A lone arginine stood out among the acidic and hydrophobic residues of the site studied here, on a winged helix-turn-helix transcriptional regulator from Thermomonosporaceae. The binder was a nanobody, numbered sequentially along its chain. All structures and binding effects below were computed, and none was measured.

Target sequence: MMVELDGEAPLRVQLADLVAARIADGTYPPRTAIPSGAELAAECDVSPRTATEAVKILKARGLVRGVPGKAVIVKADALDVLESTAPEAG

Starting nanobody: QVQLVESGGGLVQPGGSLRLSCAASGFTLRTYNVGWFRQDPGKEREFVAALKPLGGTTAYADSVKGRFTISRDNAKNTLYLQMNNPKPEDTAVYYCARIAPSGLEFTESSVDYWGQGTQVTVSS

Co-folded model of the target and the binder:
Amino acid sequence: MMVELDGEAPLRVQLADLVAARIADGTYPPRTAIPSGAELAAECDVSPRTATEAVKILKARGLVRGVPGKAVIVKADALDVLESTAPEAG
Amino acid sequence: QVQLVESGGGLVQPGGSLRLSCAASGFTLRTYNVGWFRQDPGKEREFVAALKPLGGTTAYADSVKGRFTISRDNAKNTLYLQMNNPKPEDTAVYYCARIAPSGLEFTESSVDYWGQGTQVTVSS
């Protein structure tokens, strides 16, 4: 499943969509950690604040959960959430 | 499954131009570091150009800077290399590549997927 990105959206939304696409294609499997905000910021050449806001968006979408002081984890049902919010869902 | 399929290689005269294409499937190009490498027979593949995710920051090998341009078409999920003013030393097999998310350097060892390659020959 390929996730389409909106290049006109704010960078925080674009980064959240990037992470969602990587969850959807299996790069970040359910129940595993995504890279830290700092790691995402370095990879994508965006500010740390952009990365922090992107993670907040992912949490609000129900795709990830934070473990205080540790990591941000892909939720067990993340793929189901992505399918229910796909553009052609009906 | 991830696939990268190059096209557009061939014979070009010095000072001309050629555009290489790389059609990607199984992933969204814009969400990964992607690039072009090239290889002379019997040598390691060397970096040519890369494009970072999202905003698309570019990086180029010194030998091609100012002459080659990397770009992508997000709607077609296709990566391009525009080769202007090619020189005989640009003759090589050109490979499209996806850089592993953990890889922050544009080296052969950081590539997780390669295309099959396309030959570019700059005639004299």

In the starting model, binder Y32 in CDR1 lay against that arginine, target R22, and hydrogen-bonded to target D25 and T27. Binder T31 packed against target L5, L18 and A21, while binder T28 and R30 hydrogen-bonded to the target's V3 backbone and Q14, respectively. In CDR2, P53 and L54 covered target L18 and C44, and T57 hydrogen-bonded to target D45. In CDR3, L104 rested on target E43. Each variant was compared with the baseline, the best design up to that point.

## Variant 1

T31W/N33Y/P53G was predicted to be strongly deleterious. No reliable complex emerged, so explanations rest on the baseline's contacts. Tryptophan may have overfilled the space beside target L18 and A21, while glycine removed the proline ring covering target L18 and C44.

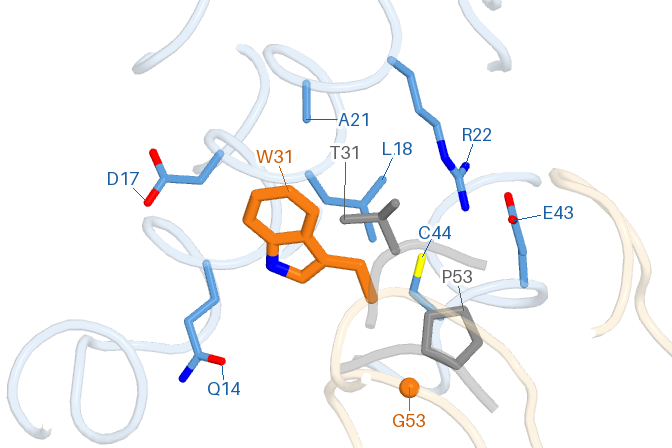
T31W and P53G near target L18, A21, R22 and C44, with old side chains gray, new ones orange and target residues blue. Each close-up shows one of several predicted models, with close polar atoms joined by dashes; the text counts only contacts that most of the models share.

## Variant 2

Y32V/T57V/P101Q was computed to be highly unfavorable, with no dependable pose. Both valines removed hydroxyls that had bonded to the target, at D25 and T27 for binder Y32 and at D45 for binder T57, plausibly leaving those groups without partners.

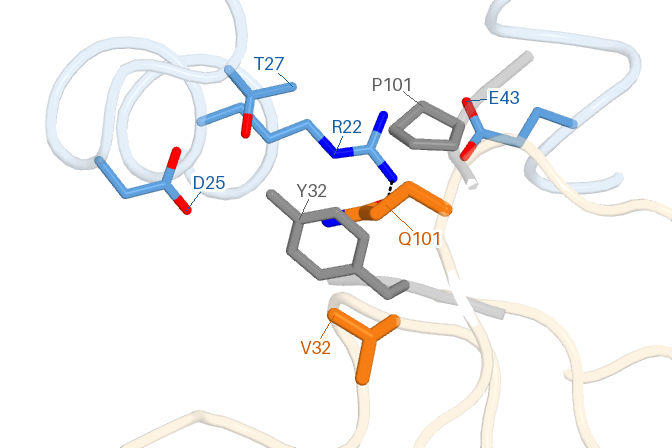
Y32V and P101Q beside target R22, D25, T27 and E43.

## Variant 3

With Y32F/L54N/L104V, predicted affinity fell sharply. The pose became uncertain. Phenylalanine kept the ring but not its hydrogen-bonding hydroxyl, and asparagine put a polar group where leucine had met target Q14, L15, L18 and C44. Either could have contributed.

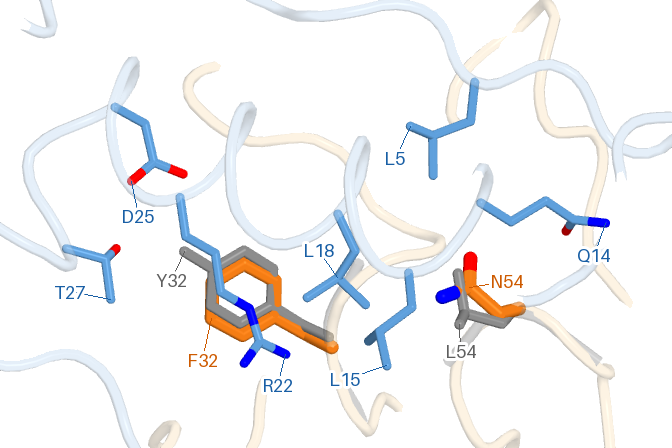
L54N and Y32F, overlaid on the baseline pose, near target L15, L18, R22 and D25.

## Variant 4

G26F/F27Y/Y32N was expected to reduce affinity greatly, and could not be placed reliably. Binder G26 and F27 had only grazed the target, whereas asparagine at 32 was probably too short to replace tyrosine's reach across target R22 to D25 and T27.

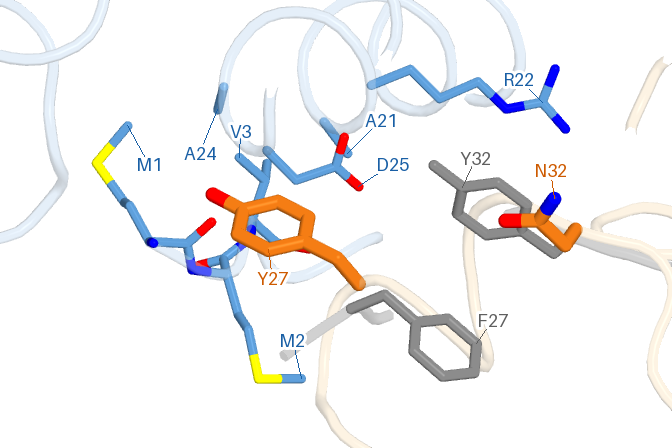
F27Y and Y32N, overlaid on the baseline pose, near target M2, R22 and D25.

## Variant 5

T31V/Y32E/L54F was predicted to be markedly deleterious, leaving no credible pose. Glutamate removed the aromatic ring and may have been repelled by target D25. Phenylalanine enlarged the residue facing target L15 and L18, and valine made position 31 nonpolar. Their effects could not be separated here.

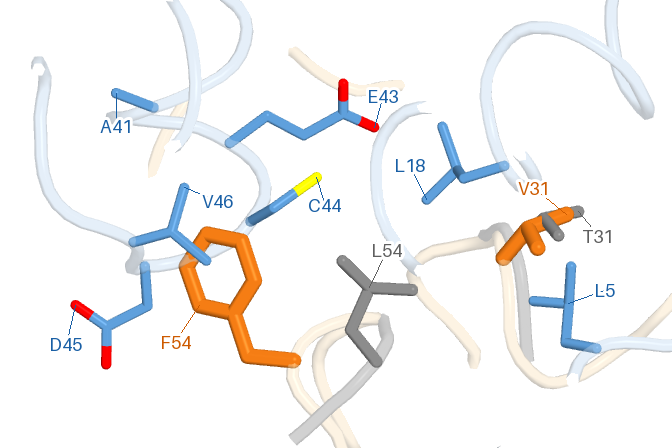
L54F and T31V, overlaid on the baseline pose, near target L5, L18 and C44.

## Variant 6

Predicted affinity dropped steeply for G26M/P53K/P101K. No trustworthy complex was obtained. Although nearby target E43 is acidic, binder P53 had rested on uncharged L18 and C44, a likely poor setting for lysine. Losing both prolines may also have loosened the loops.

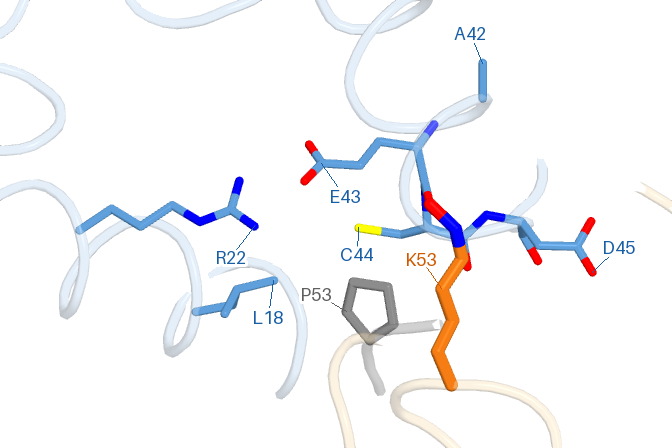
P53K near target L18, E43 and C44.

## Variant 7

F27Y/P53G/L54F was computed to be very unfavorable, and its placement was unresolved. It altered both CDR2 residues covering target L18 and C44. The loss suggested that this patch depended on shape as well as hydrophobicity.

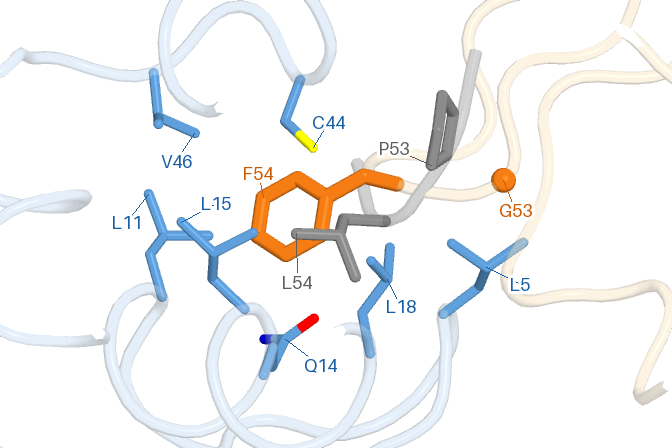
L54F and P53G against target L15, L18 and C44.

## Variant 8

Y32K/T57V/L104V was expected to reduce affinity substantially, with no convincing pose. Lysine might have paired with target D25, but it also brought positive charge toward target R22. The valines removed the hydroxyl bonded to target D45 and shortened the side chain on target E43.

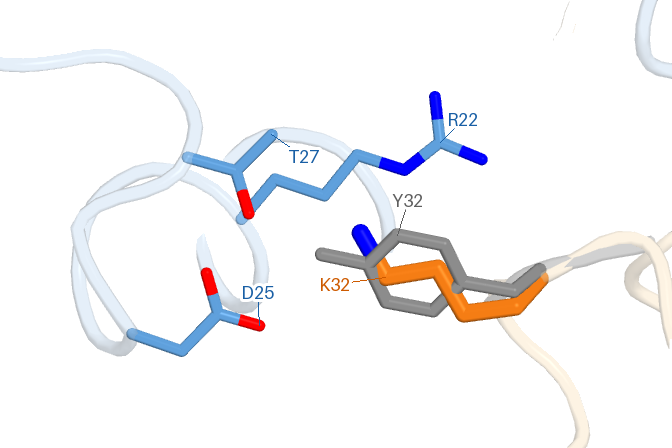
Y32K, overlaid on the baseline pose, beside target R22, D25 and T27.

## Variant 9

For F27I/L54Y/L104F, the predicted effect was strongly deleterious. The complex was poorly defined. Tyrosine, like phenylalanine, may have been too large for the leucine's place among target Q14, L15 and L18, although the other mutations could share responsibility.

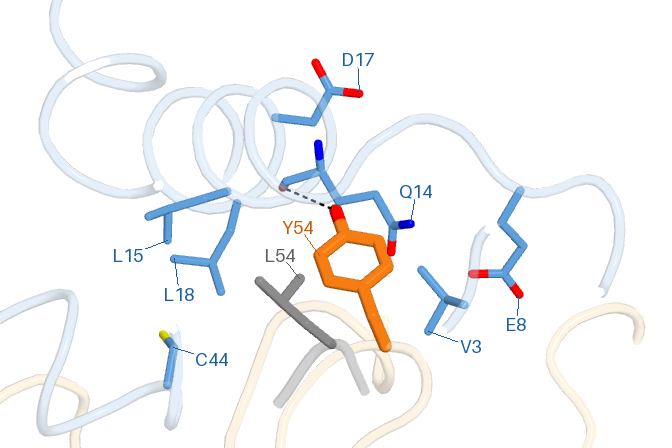
L54Y near target Q14, L15, L18 and C44.

## Variant 10

F27M/T31M/N33Y was computed to be highly unfavorable, without a dependable pose. Methionine, like tryptophan, is larger than threonine and may have crowded target L5, L18 and A21. The other two binder positions had made only marginal contact.

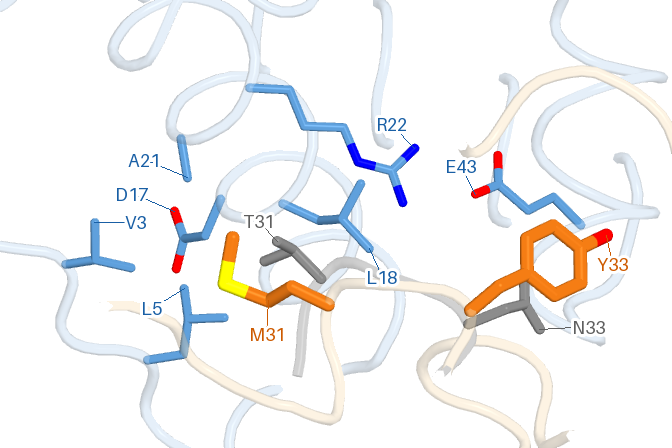
T31M and N33Y near target L5, L18, A21 and E43.

## Variant 11

With T31V alone, predicted affinity rose sharply. Valine kept the packing on target L5 and A21 and the backbone hydrogen bond to target R22, while trading contact with target L18 for packing against R22. Exchanging a hydroxyl for a methyl at similar size probably suited these nonpolar surroundings. The loss in variant 5 therefore pointed to Y32E, L54F or both. T31V entered the baseline.

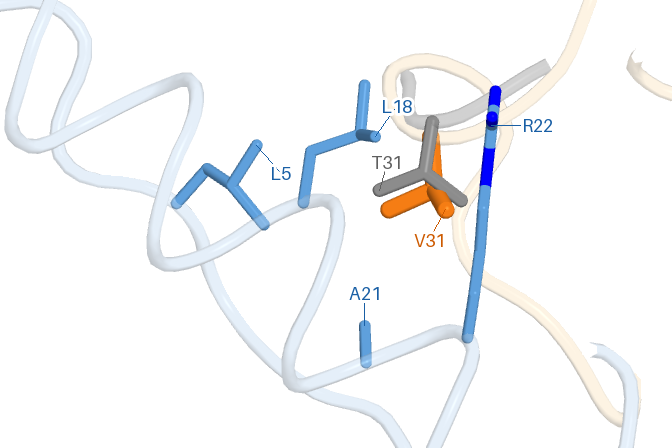
T31V among target L5, L18, A21 and R22.

## Variant 12

R30T/K52R/L54F was predicted to be severely deleterious, and no reliable pose remained. Threonine was probably too short to keep arginine's hydrogen bond to target Q14, and an aromatic ring again replaced binder L54. Binder K52 had only brushed target A42, E43 and D45.

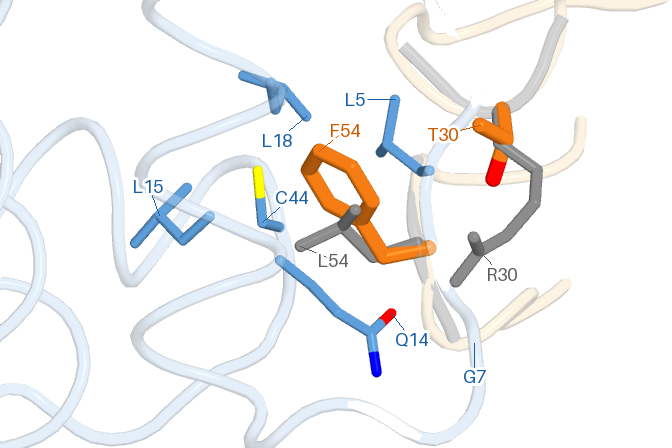
L54F and R30T, overlaid on the baseline pose, near target L5, Q14, L15 and L18.

## Variant 13

N33Y/G55R/E108V was expected to enhance affinity. Where glycine had made no steady contact, binder R55 packed against target L11 and hydrogen-bonded to the target D45 backbone, a reach suited to arginine's long stem and polar tip. Binder Y33 packed on target E43 in place of asparagine's hydrogen bond, and position 108 stayed off the interface. Binder K52 gained contacts with target A42 and E43, while binder P53 shifted from target L18 and C44 to E43. No single mutation could be credited, and all three were carried forward.

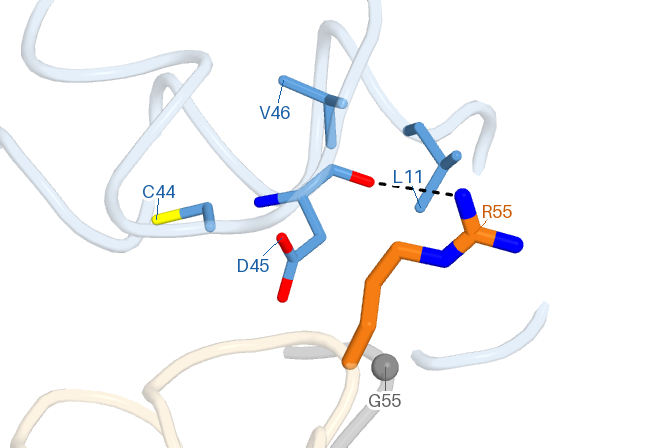
G55R near target L11, C44, D45 and V46.

## Variant 14

Y33S/K52R/G103T was computed to be favorable. Serine gave up the packing on target E43, which binder T103 only grazed. Binder R52 hydrogen-bonded to the target E43 backbone, replacing lysine's contacts, including a salt bridge with target D45. Binder P53 regained target L18 and C44, and binder T57 packed on target D45, although binder P101 left target R22. Better seating of CDR2 may have outweighed the losses, but the contacts did not settle this. The variant became the baseline.

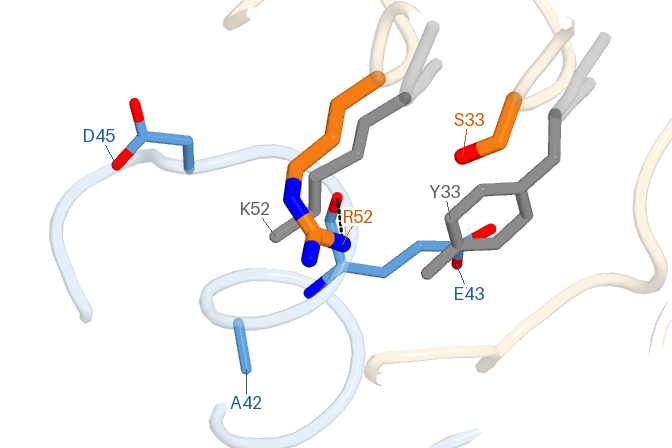
K52R and Y33S near target A42, E43 and D45.

## Variant 15

Predicted affinity fell steeply with Y32P/T57M/S102K, and the pose became unreliable. Proline could not reproduce tyrosine's bonds to target D25 and T27, and methionine lacked the hydroxyl for target D45. Any attraction between lysine and target E43 apparently did not compensate.

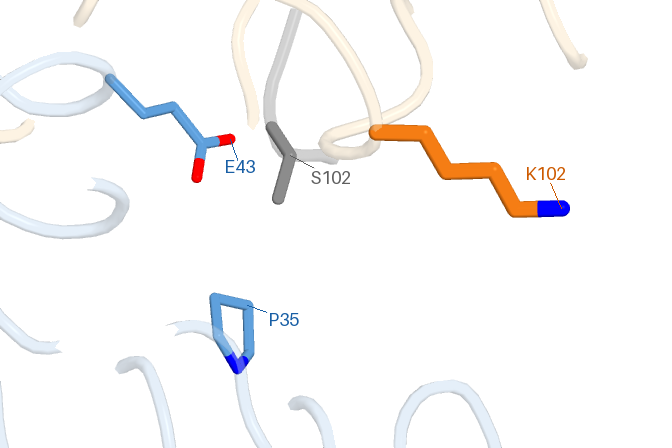
S102K, overlaid on the baseline pose, near target P35 and E43.

## Variant 16

R30F/S102H/L104W was predicted to be deleterious. Binder H102 added hydrogen bonds to target Y28 and E43 and packing on target P35, while tryptophan, like leucine, rested on target A42. However, binder F30 exchanged the hydrogen bond to target Q14 for packing on target L5, and binder P53 lost target L18. These losses may have outweighed the added contacts.

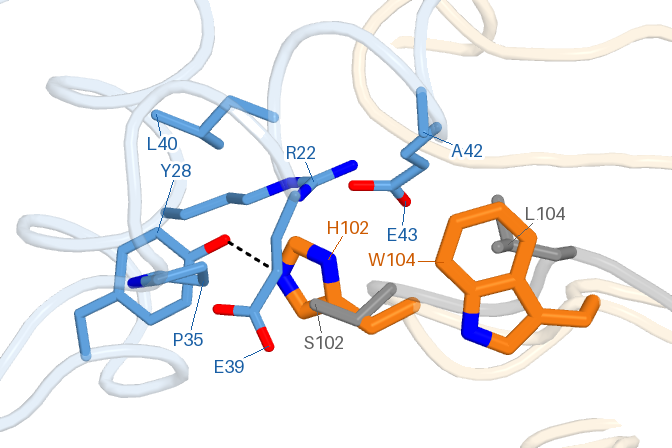
S102H and L104W near target Y28, P35, A42 and E43.

## Final design

Variant 14 was the best overall, with a confidently modelled interface and much higher predicted affinity than the start. It carried T31V/N33S/K52R/G55R/G103T/E108V.

Final sequence: QVQLVESGGGLVQPGGSLRLSCAASGFTLRVYSVGWFRQDPGKEREFVAALRPLRGTTAYADSVKGRFTISRDNAKNTLYLQMNNPKPEDTAVYYCARIAPSTLEFTVSSVDYWGQGTQVTVSS

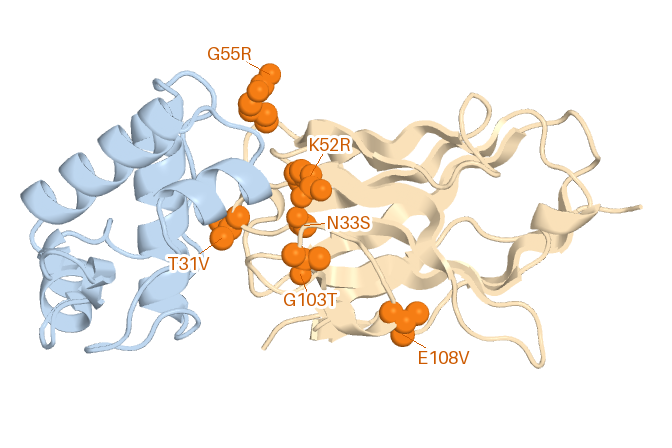
The final complex, with the target pale blue, the binder pale orange and side chains differing from the start as orange spheres.

## Preferences of the site

The predictions favored a small, nonpolar residue at binder position 31, against target L5, A21 and R22. Valine there was the only individually isolated gain. They also favored keeping binder Y32, with its ring on target R22 and hydroxyl toward D25 and T27, and binder P53 and L54 on the hydrophobic patch around target L18 and C44. Around this core, the preferred design offered hydrogen-bond donors: R30 to target Q14, R52 to the target E43 backbone, and R55 and T57 to target D45, with R55 also forming a salt bridge.

The predictions disfavored bulky residues at 31, aromatic or polar residues at 54, and replacement of binder R30, Y32, P53 or T57, although these changes were tested only in combination. Extra CDR3 contacts did not ensure higher predicted affinity when core contacts were lost.